The starting design is a nanobody (VHH) modelled against the largely helical surface of a DinB family protein from Flammeovirgaceae.

Target sequence: MTDIEPIKKNLKDGPLFLENMLKEIPEGLLKERRIKGKWSIHEHACHLVDVQQMINARFIKFRDEEKPEVKPYLPGTNVADDFLMELPLKETVAKFTEFREELLEIVADFDEQVWQKKVIHPEYEPFNPYIFLRHVMMHDHFHMYRIEESWLTNQAFLRIV

Starting nanobody: QVQLVETGGGLVQAGGSLRLSCAASGNTDDISGMGWYRQAPGKQRELVAAILTKGITGYADSVQGRFTISRDNAKNAVYLQMNSLTPEDTAVYFCNARVSTLSGGEGPYGYWGQGTQVTVSS

Predicted structure:
Amino acid sequence: MTDIEPIKKNLKDGPLFLENMLKEIPEGLLKERRIKGKWSIHEHACHLVDVQQMINARFIKFRDEEKPEVKPYLPGTNVADDFLMELPLKETVAKFTEFREELLEIVADFDEQVWQKKVIHPEYEPFNPYIFLRHVMMHDHFHMYRIEESWLTNQAFLRIV
Amino acid sequence: QVQLVETGGGLVQAGGSLRLSCAASGNTDDISGMGWYRQAPGKQRELVAAILTKGITGYADSVQGRFTISRDNAKNAVYLQMNSLTPEDTAVYFCNARVSTLSGGEGPYGYWGQGTQVTVSS
């Protein structure tokens, strides 16, 4: 687990990466669902903030419980997310920094035993707080990749059915 | 698991006001926000108002300026103040406690109340 500090640094900088990317994107593209069956840039960006409360609650649970377990959620059936679309983008994204600072404070004093604590997960084995921390970093970049893809892809290569 | 109990629906004349309440009970640790949705007969359920745990709010264009969503974190409750009601606001109103996940990405799910009828007469 020699990469915990690099991962924390990446997580700390994540809101800046998102905010700077969004500043480059023409306003007219933000709410457009340019790829059939996929979220808009607006939805992806708001999702990164929306999920932070759950992420932070999970790290607290993993720290404090002897045998933590993550329970499965039933997936939604609607690919569009009107809840996210109605959130004000700039105000919502401004909260990302606050949530990320809270995350880093929660995990600041985790030791090796906490990072390696077994977590019962319905889909993943093995699973522990270290794997989850890395997963959160990868999740940030997954959605930022989708934002950039939706922005940069030439209209001629977007097939609207 | 979370249980949602809605109150405050009823019959009101156009131009009138109603206040909907939704109380959440159970384990709310995974709730990222709450929302009010509505469904008129023969139509899809649509979002009316949304609130995140840190107080960010959003509204459908059709209710902007007339409806106000608010949250009382101490009571685990969310409210919808509905002013200047019109017959087009007639619907069953549902409270939703939103859960977002990291896996599978798009289209989160959550917990739903039973719905409360709002009828606006002309």

Numbering is sequential along each chain, not by an antibody scheme. Nothing here was made or tested: all structures and binding outcomes are computed.

The binder's CDR2 lies against target F83, L87 and P88, while its CDR3 reaches from target D50 to a hydrophobic patch around V51, M54 and F132. Each variant is compared with the parent, the best design so far.

## Variant 1: positions 52, 102 and 109

Changing L to Q at position 52, L to Y at 102 and Y to D at 109 is predicted to weaken binding. Binder Q52 gives up leucine's contacts with target F83 and L87, and D109 leaves target Y73, P75 and G76. Binder Y102 keeps most of leucine's neighbours, so the other two substitutions are likelier causes.

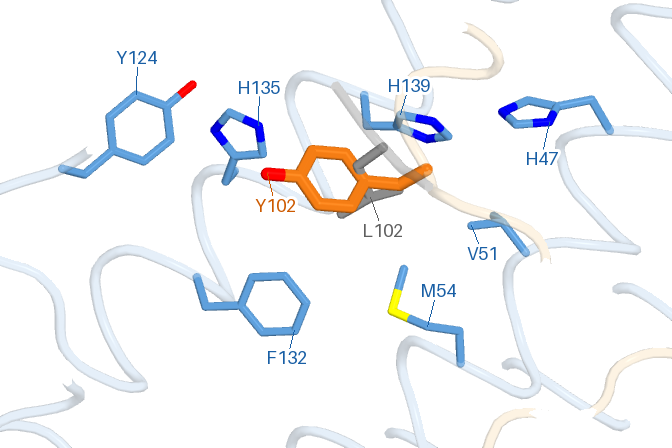
L to Y at binder position 102 near target V51, M54 and H139, with the old side chain gray, the new one orange and target residues blue. Here and below, any dashes link polar atoms that lie close in one sampled model; only those that persist from model to model count as bonds in the text.

## Variant 2: positions 33, 52 and 102

With G to S at position 33, L to G at 52 and L to Y at 102, the nanobody is predicted to bind much worse. It cannot be placed reliably. Glycine removes the side chain that met target F83 and L87, but any of the substitutions could be responsible.

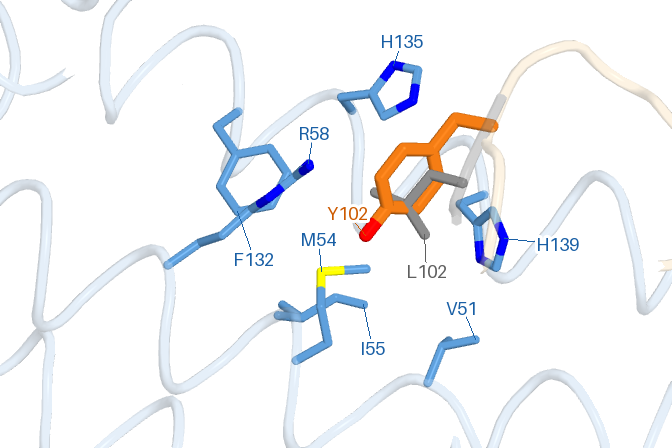
L to Y at binder position 102, with target M54, I55 and F132.

## Variant 3: position 52

L to Y at position 52 comes out far behind in the prediction, and its placement is uncertain. The space beside target F83 and L87 may suit a branched aliphatic side chain better than a long ring with a polar tip.

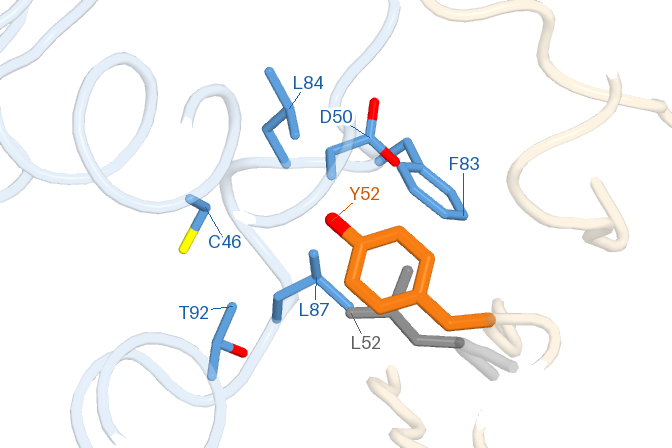
L to Y at binder position 52, with target D50, F83 and L87.

## Variant 4: position 56

I to E at position 56 is predicted to weaken binding greatly, leaving no dependable model of the complex. Isoleucine rests against target P88 and K95. Although lysine could pair with glutamate, the site probably favors nonpolar contact with the proline ring and lysine's hydrocarbon stem.

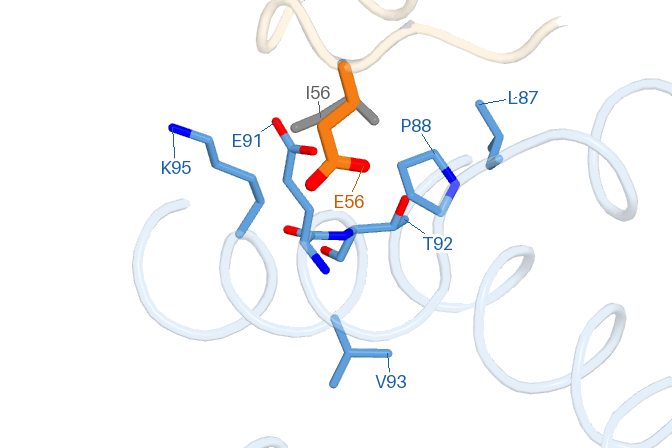
I to E at binder position 56, overlaid on the parent's pose, with target P88 and K95.

## Variant 5: position 100

S to D at position 100 is predicted to bind more tightly. Aspartate keeps serine's contact with target V51 but loses its hydrogen bond to target D50. The nanobody shifts: binder N27 meets target Y73 and binder D29 pairs with target K61, while binder R98 loses its salt bridge to target D81. The gain may come from this repositioning. This variant becomes the parent.

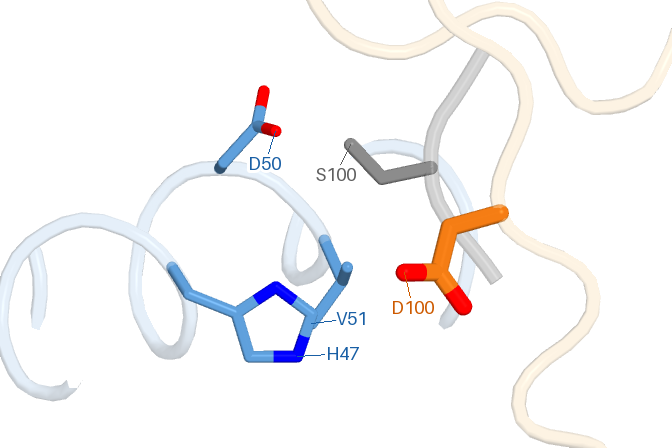
S to D at binder position 100, with target H47, D50 and V51.

## Variant 6: positions 56, 58 and 102

Combining I to H at position 56, G to Y at 58 and L to Y at 102 is predicted to bind far more weakly. No reliable arrangement emerges. Rings might crowd the target surface near P88 or the patch around M54, but their effects cannot be separated.

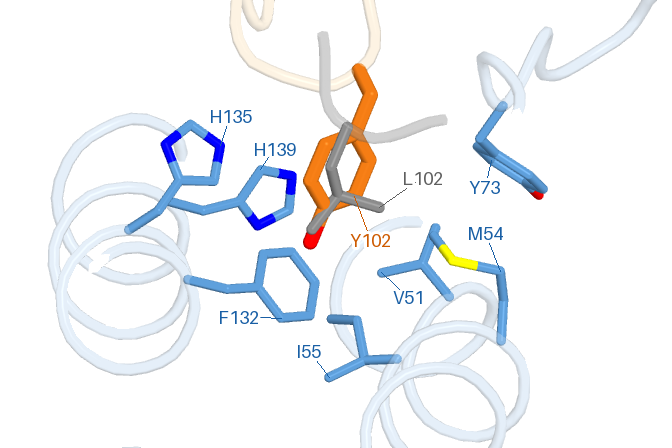
L to Y at binder position 102, with target V51, M54 and H135.

## Variant 7: position 53

T to G at position 53 is predicted to strengthen binding. Threonine leans on target Q53, whereas glycine only grazes it. Elsewhere, binder E106 gains contact with target W39 and a hydrogen bond to target H44, while the recent contacts of binder N27 and D29 disappear. Removing the side chain may let the loops settle differently. The substitution is carried forward.

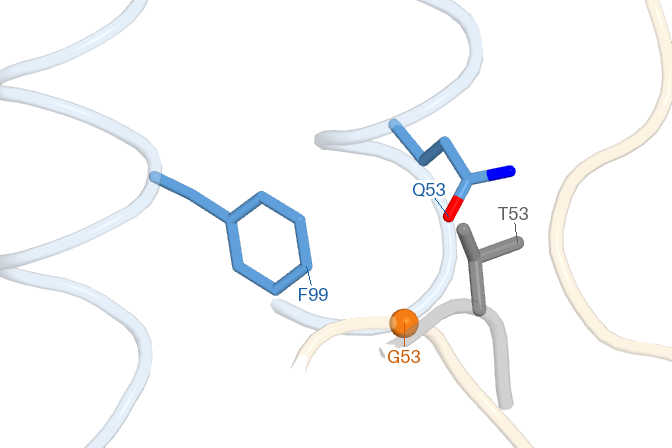
T to G at binder position 53, with target Q53 and F99.

## Variant 8: position 59

Y to T at position 59 leaves predicted binding about the same. Both residues merely brush target E86, so this position seems to contribute little. The parent stays.

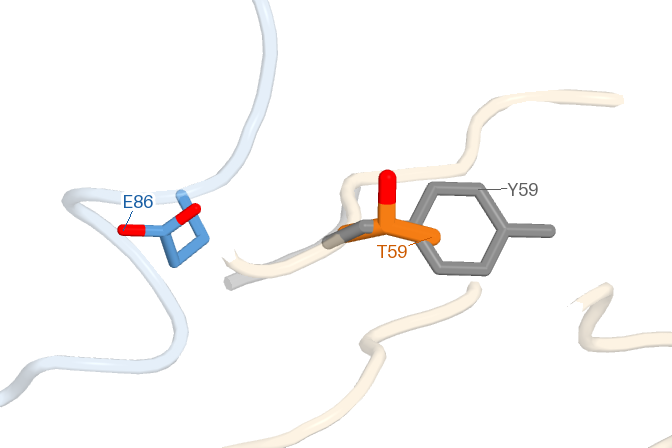
Y to T at binder position 59, with target E86.

## Variant 9: position 98

R to H at position 98 is predicted to bind much worse. In this parent, arginine forms salt bridges with both target D50 and D81. Histidine, shorter and mostly uncharged, hydrogen-bonds to D50 and still touches target F83, but replaces neither ion pair. Binder D100 also comes close to target D50, probably adding repulsion.

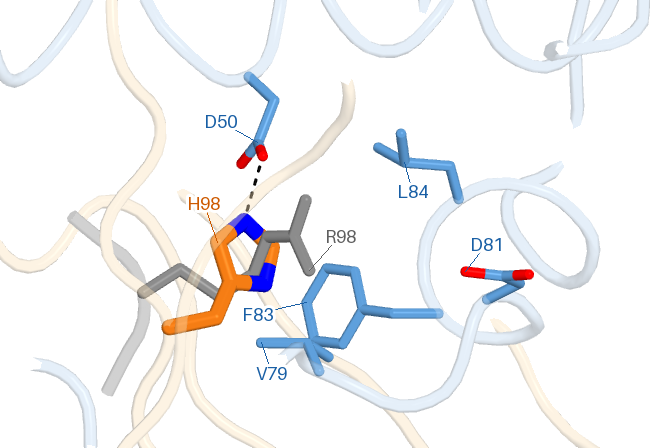
R to H at binder position 98, with target D50, D81 and F83.

## Variant 10: positions 33, 98 and 103

G to M at position 33, R to G at 98 and S to I at 103 together come out far behind in the prediction. Binder I103 gains contacts with target H121, E123 and Y124. However, arginine's salt bridges vanish, as does the hydrogen bond from the binder's backbone at 33 to target D50. These losses plausibly outweigh the added surface.

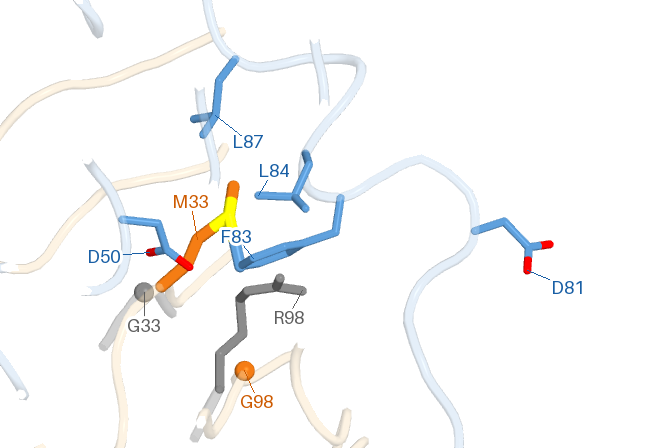
G to M at binder position 33 and R to G at 98, with target D50, D81 and F83.

## Variant 11: position 98

R to Y at position 98 is predicted to weaken binding sharply, and the model finds no trustworthy placement. Tyrosine has bulk but no positive charge to offer target D50 and D81. Together with histidine and glycine, it suggests that charge matters here.

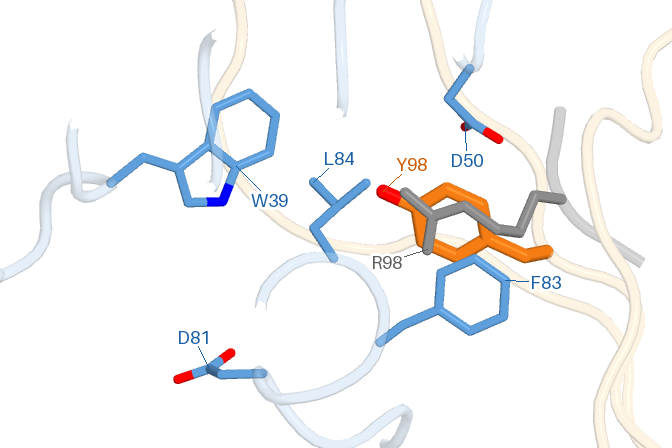
R to Y at binder position 98, with target D50, D81 and F83.

## Variant 12: positions 52, 104 and 108

With L to I at position 52, G to M at 104 and P to T at 108, the design is predicted to bind better. Binder I52 preserves leucine's contacts with target V49, D50, F83 and L87, and M104 adds a nonpolar contact with target M138. Binder T108 gives up proline's contact with target D81, which now hydrogen-bonds to the binder's framework Y37. The salt bridge from binder D29 to target K61 returns. No single substitution can be credited, and all three enter the parent.

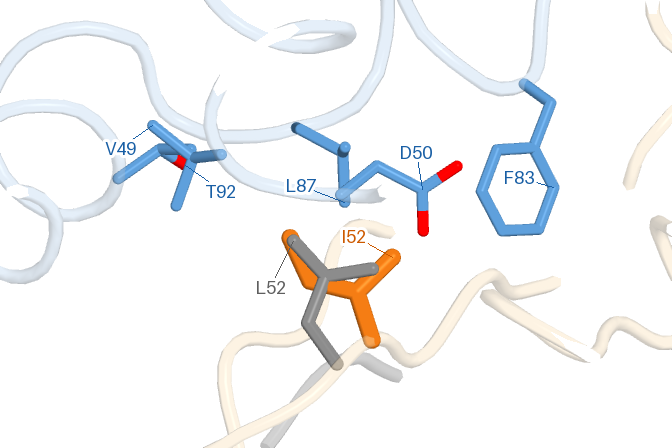
L to I at binder position 52, with target V49, F83 and L87.

## Variant 13: position 109

Y to R at position 109 makes little difference to predicted binding. Tyrosine lies against target P75, while arginine only skims that loop, suggesting the ring is dispensable in this parent. The substitution is not kept.

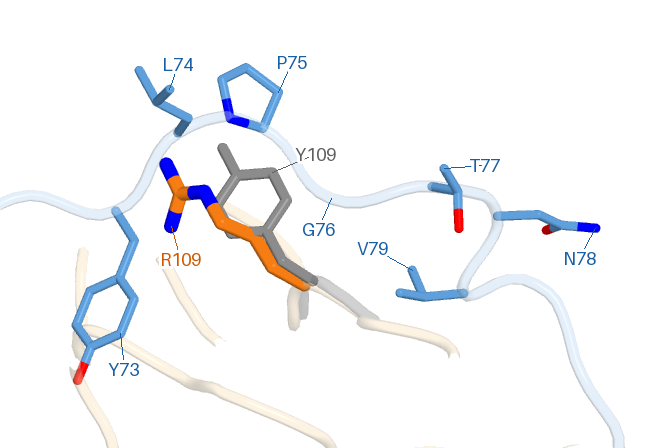
Y to R at binder position 109, with target Y73, P75 and G76.

## Variant 14: positions 33, 100 and 102

G to D at position 33, D to N at 100 and L to F at 102 yield a variant predicted to bind far more weakly. Binder N100 still touches target V51, and F102 keeps most of leucine's contacts. The likeliest culprit is binder D33, which loses the backbone hydrogen bond to target D50 and puts a like charge beside it.

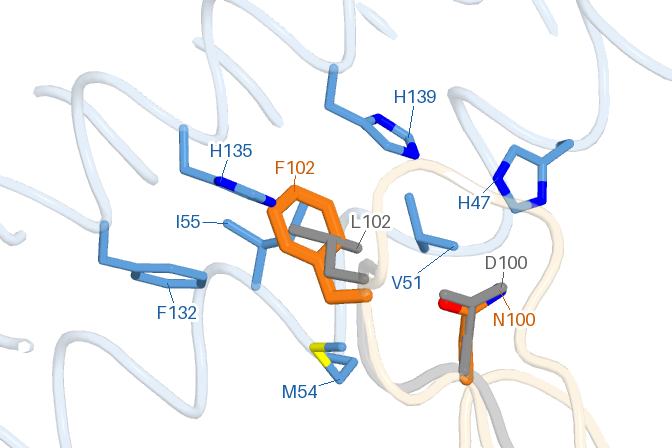
L to F at binder position 102 and D to N at 100, with target V51, M54 and F132.

## Variant 15: positions 54, 57 and 106

K to L at position 54, T to M at 57 and E to L at 106 come out behind in the prediction. Binder L54 keeps lysine's contacts with target K95, E98 and F99 but loses the salt bridge to target E102. Binder L106 leaves target W39 and H44, while position 57 remains marginal. Either lost polar interaction could contribute.

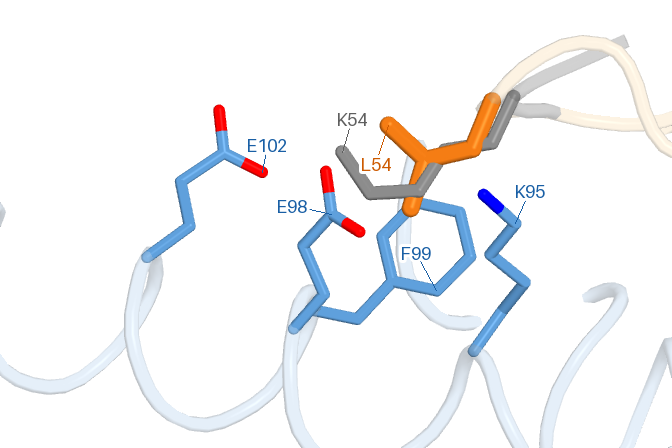
K to L at binder position 54, with target E98, F99 and E102.

## Variant 16: position 33

G to R at position 33 is predicted to bind much worse. The new arginine forms salt bridges with target D50 and D81, but glycine's backbone hydrogen bond to D50 disappears. Binder R98 also loses its hold on target D50 and F83, and binder Y37 its bond to target D81. The newcomer seems to compete for an occupied site.

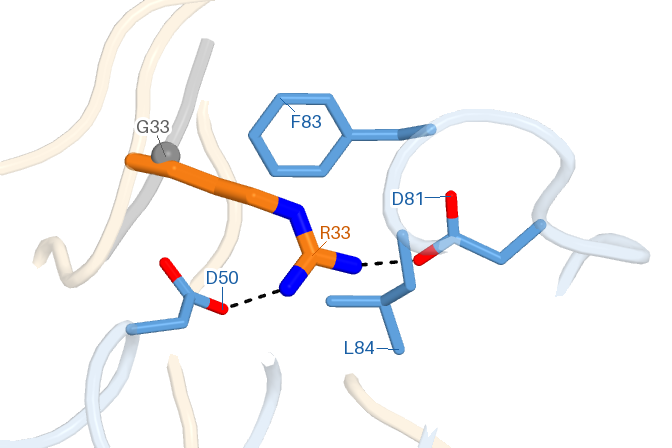
G to R at binder position 33, with target D50, D81 and F83.

## Variant 17: positions 50, 53 and 54

A to I at position 50, G to D at 53 and K to Y at 54 are predicted to weaken binding greatly. Binder I50 touches more of the target, D53 hydrogen-bonds to target Q53, and Y54 trades the salt bridge to target E102 for a hydrogen bond. Meanwhile, binder G33 loses its bond to target D50, and binder L47 leaves target F83. Added bulk may unseat neighbouring contacts.

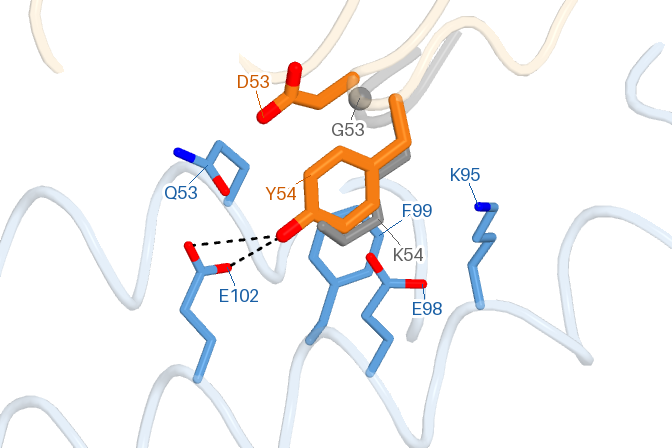
K to Y at binder position 54 and G to D at 53, with target Q53, F99 and E102.

## The resulting design

Variant 12 is the best overall, with a confidently modelled interface, and is predicted to bind far more tightly than the start. It carries I52, G53, D100, M104 and T108.

Final nanobody: QVQLVETGGGLVQAGGSLRLSCAASGNTDDISGMGWYRQAPGKQRELVAAIIGKGITGYADSVQGRFTISRDNAKNAVYLQMNSLTPEDTAVYFCNARVDTLSMGEGTYGYWGQGTQVTVSS

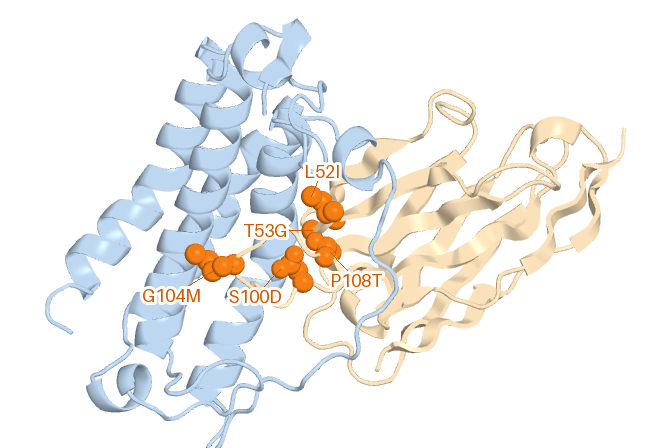
The final complex, with the target pale blue, the binder pale orange and side chains that differ from the start as orange spheres.

## What the predictions favor

At target D50 and D81, the predictions favor arginine at binder position 98, with glycine at 33 leaving room and bonding to D50 through its backbone. They favor branched nonpolar side chains at binder 52, against target F83 and L87, and at binder 56, against target P88 and K95. Glycine at binder 53 and aspartate at 100 each help, perhaps by adjusting the fit.

Support for binder L102 in the hydrophobic patch, K54 beside target E102, E106 beside target H44 and M104 against target M138 is less direct, because those positions changed only in combinations. Binder positions 59 and 109 appear more tolerant.

The predictions argue against removing the charge at binder 98, adding a side chain at 33, or placing tyrosine at 52 or glutamate at 56. New contacts are not favored when they displace the network around target D50.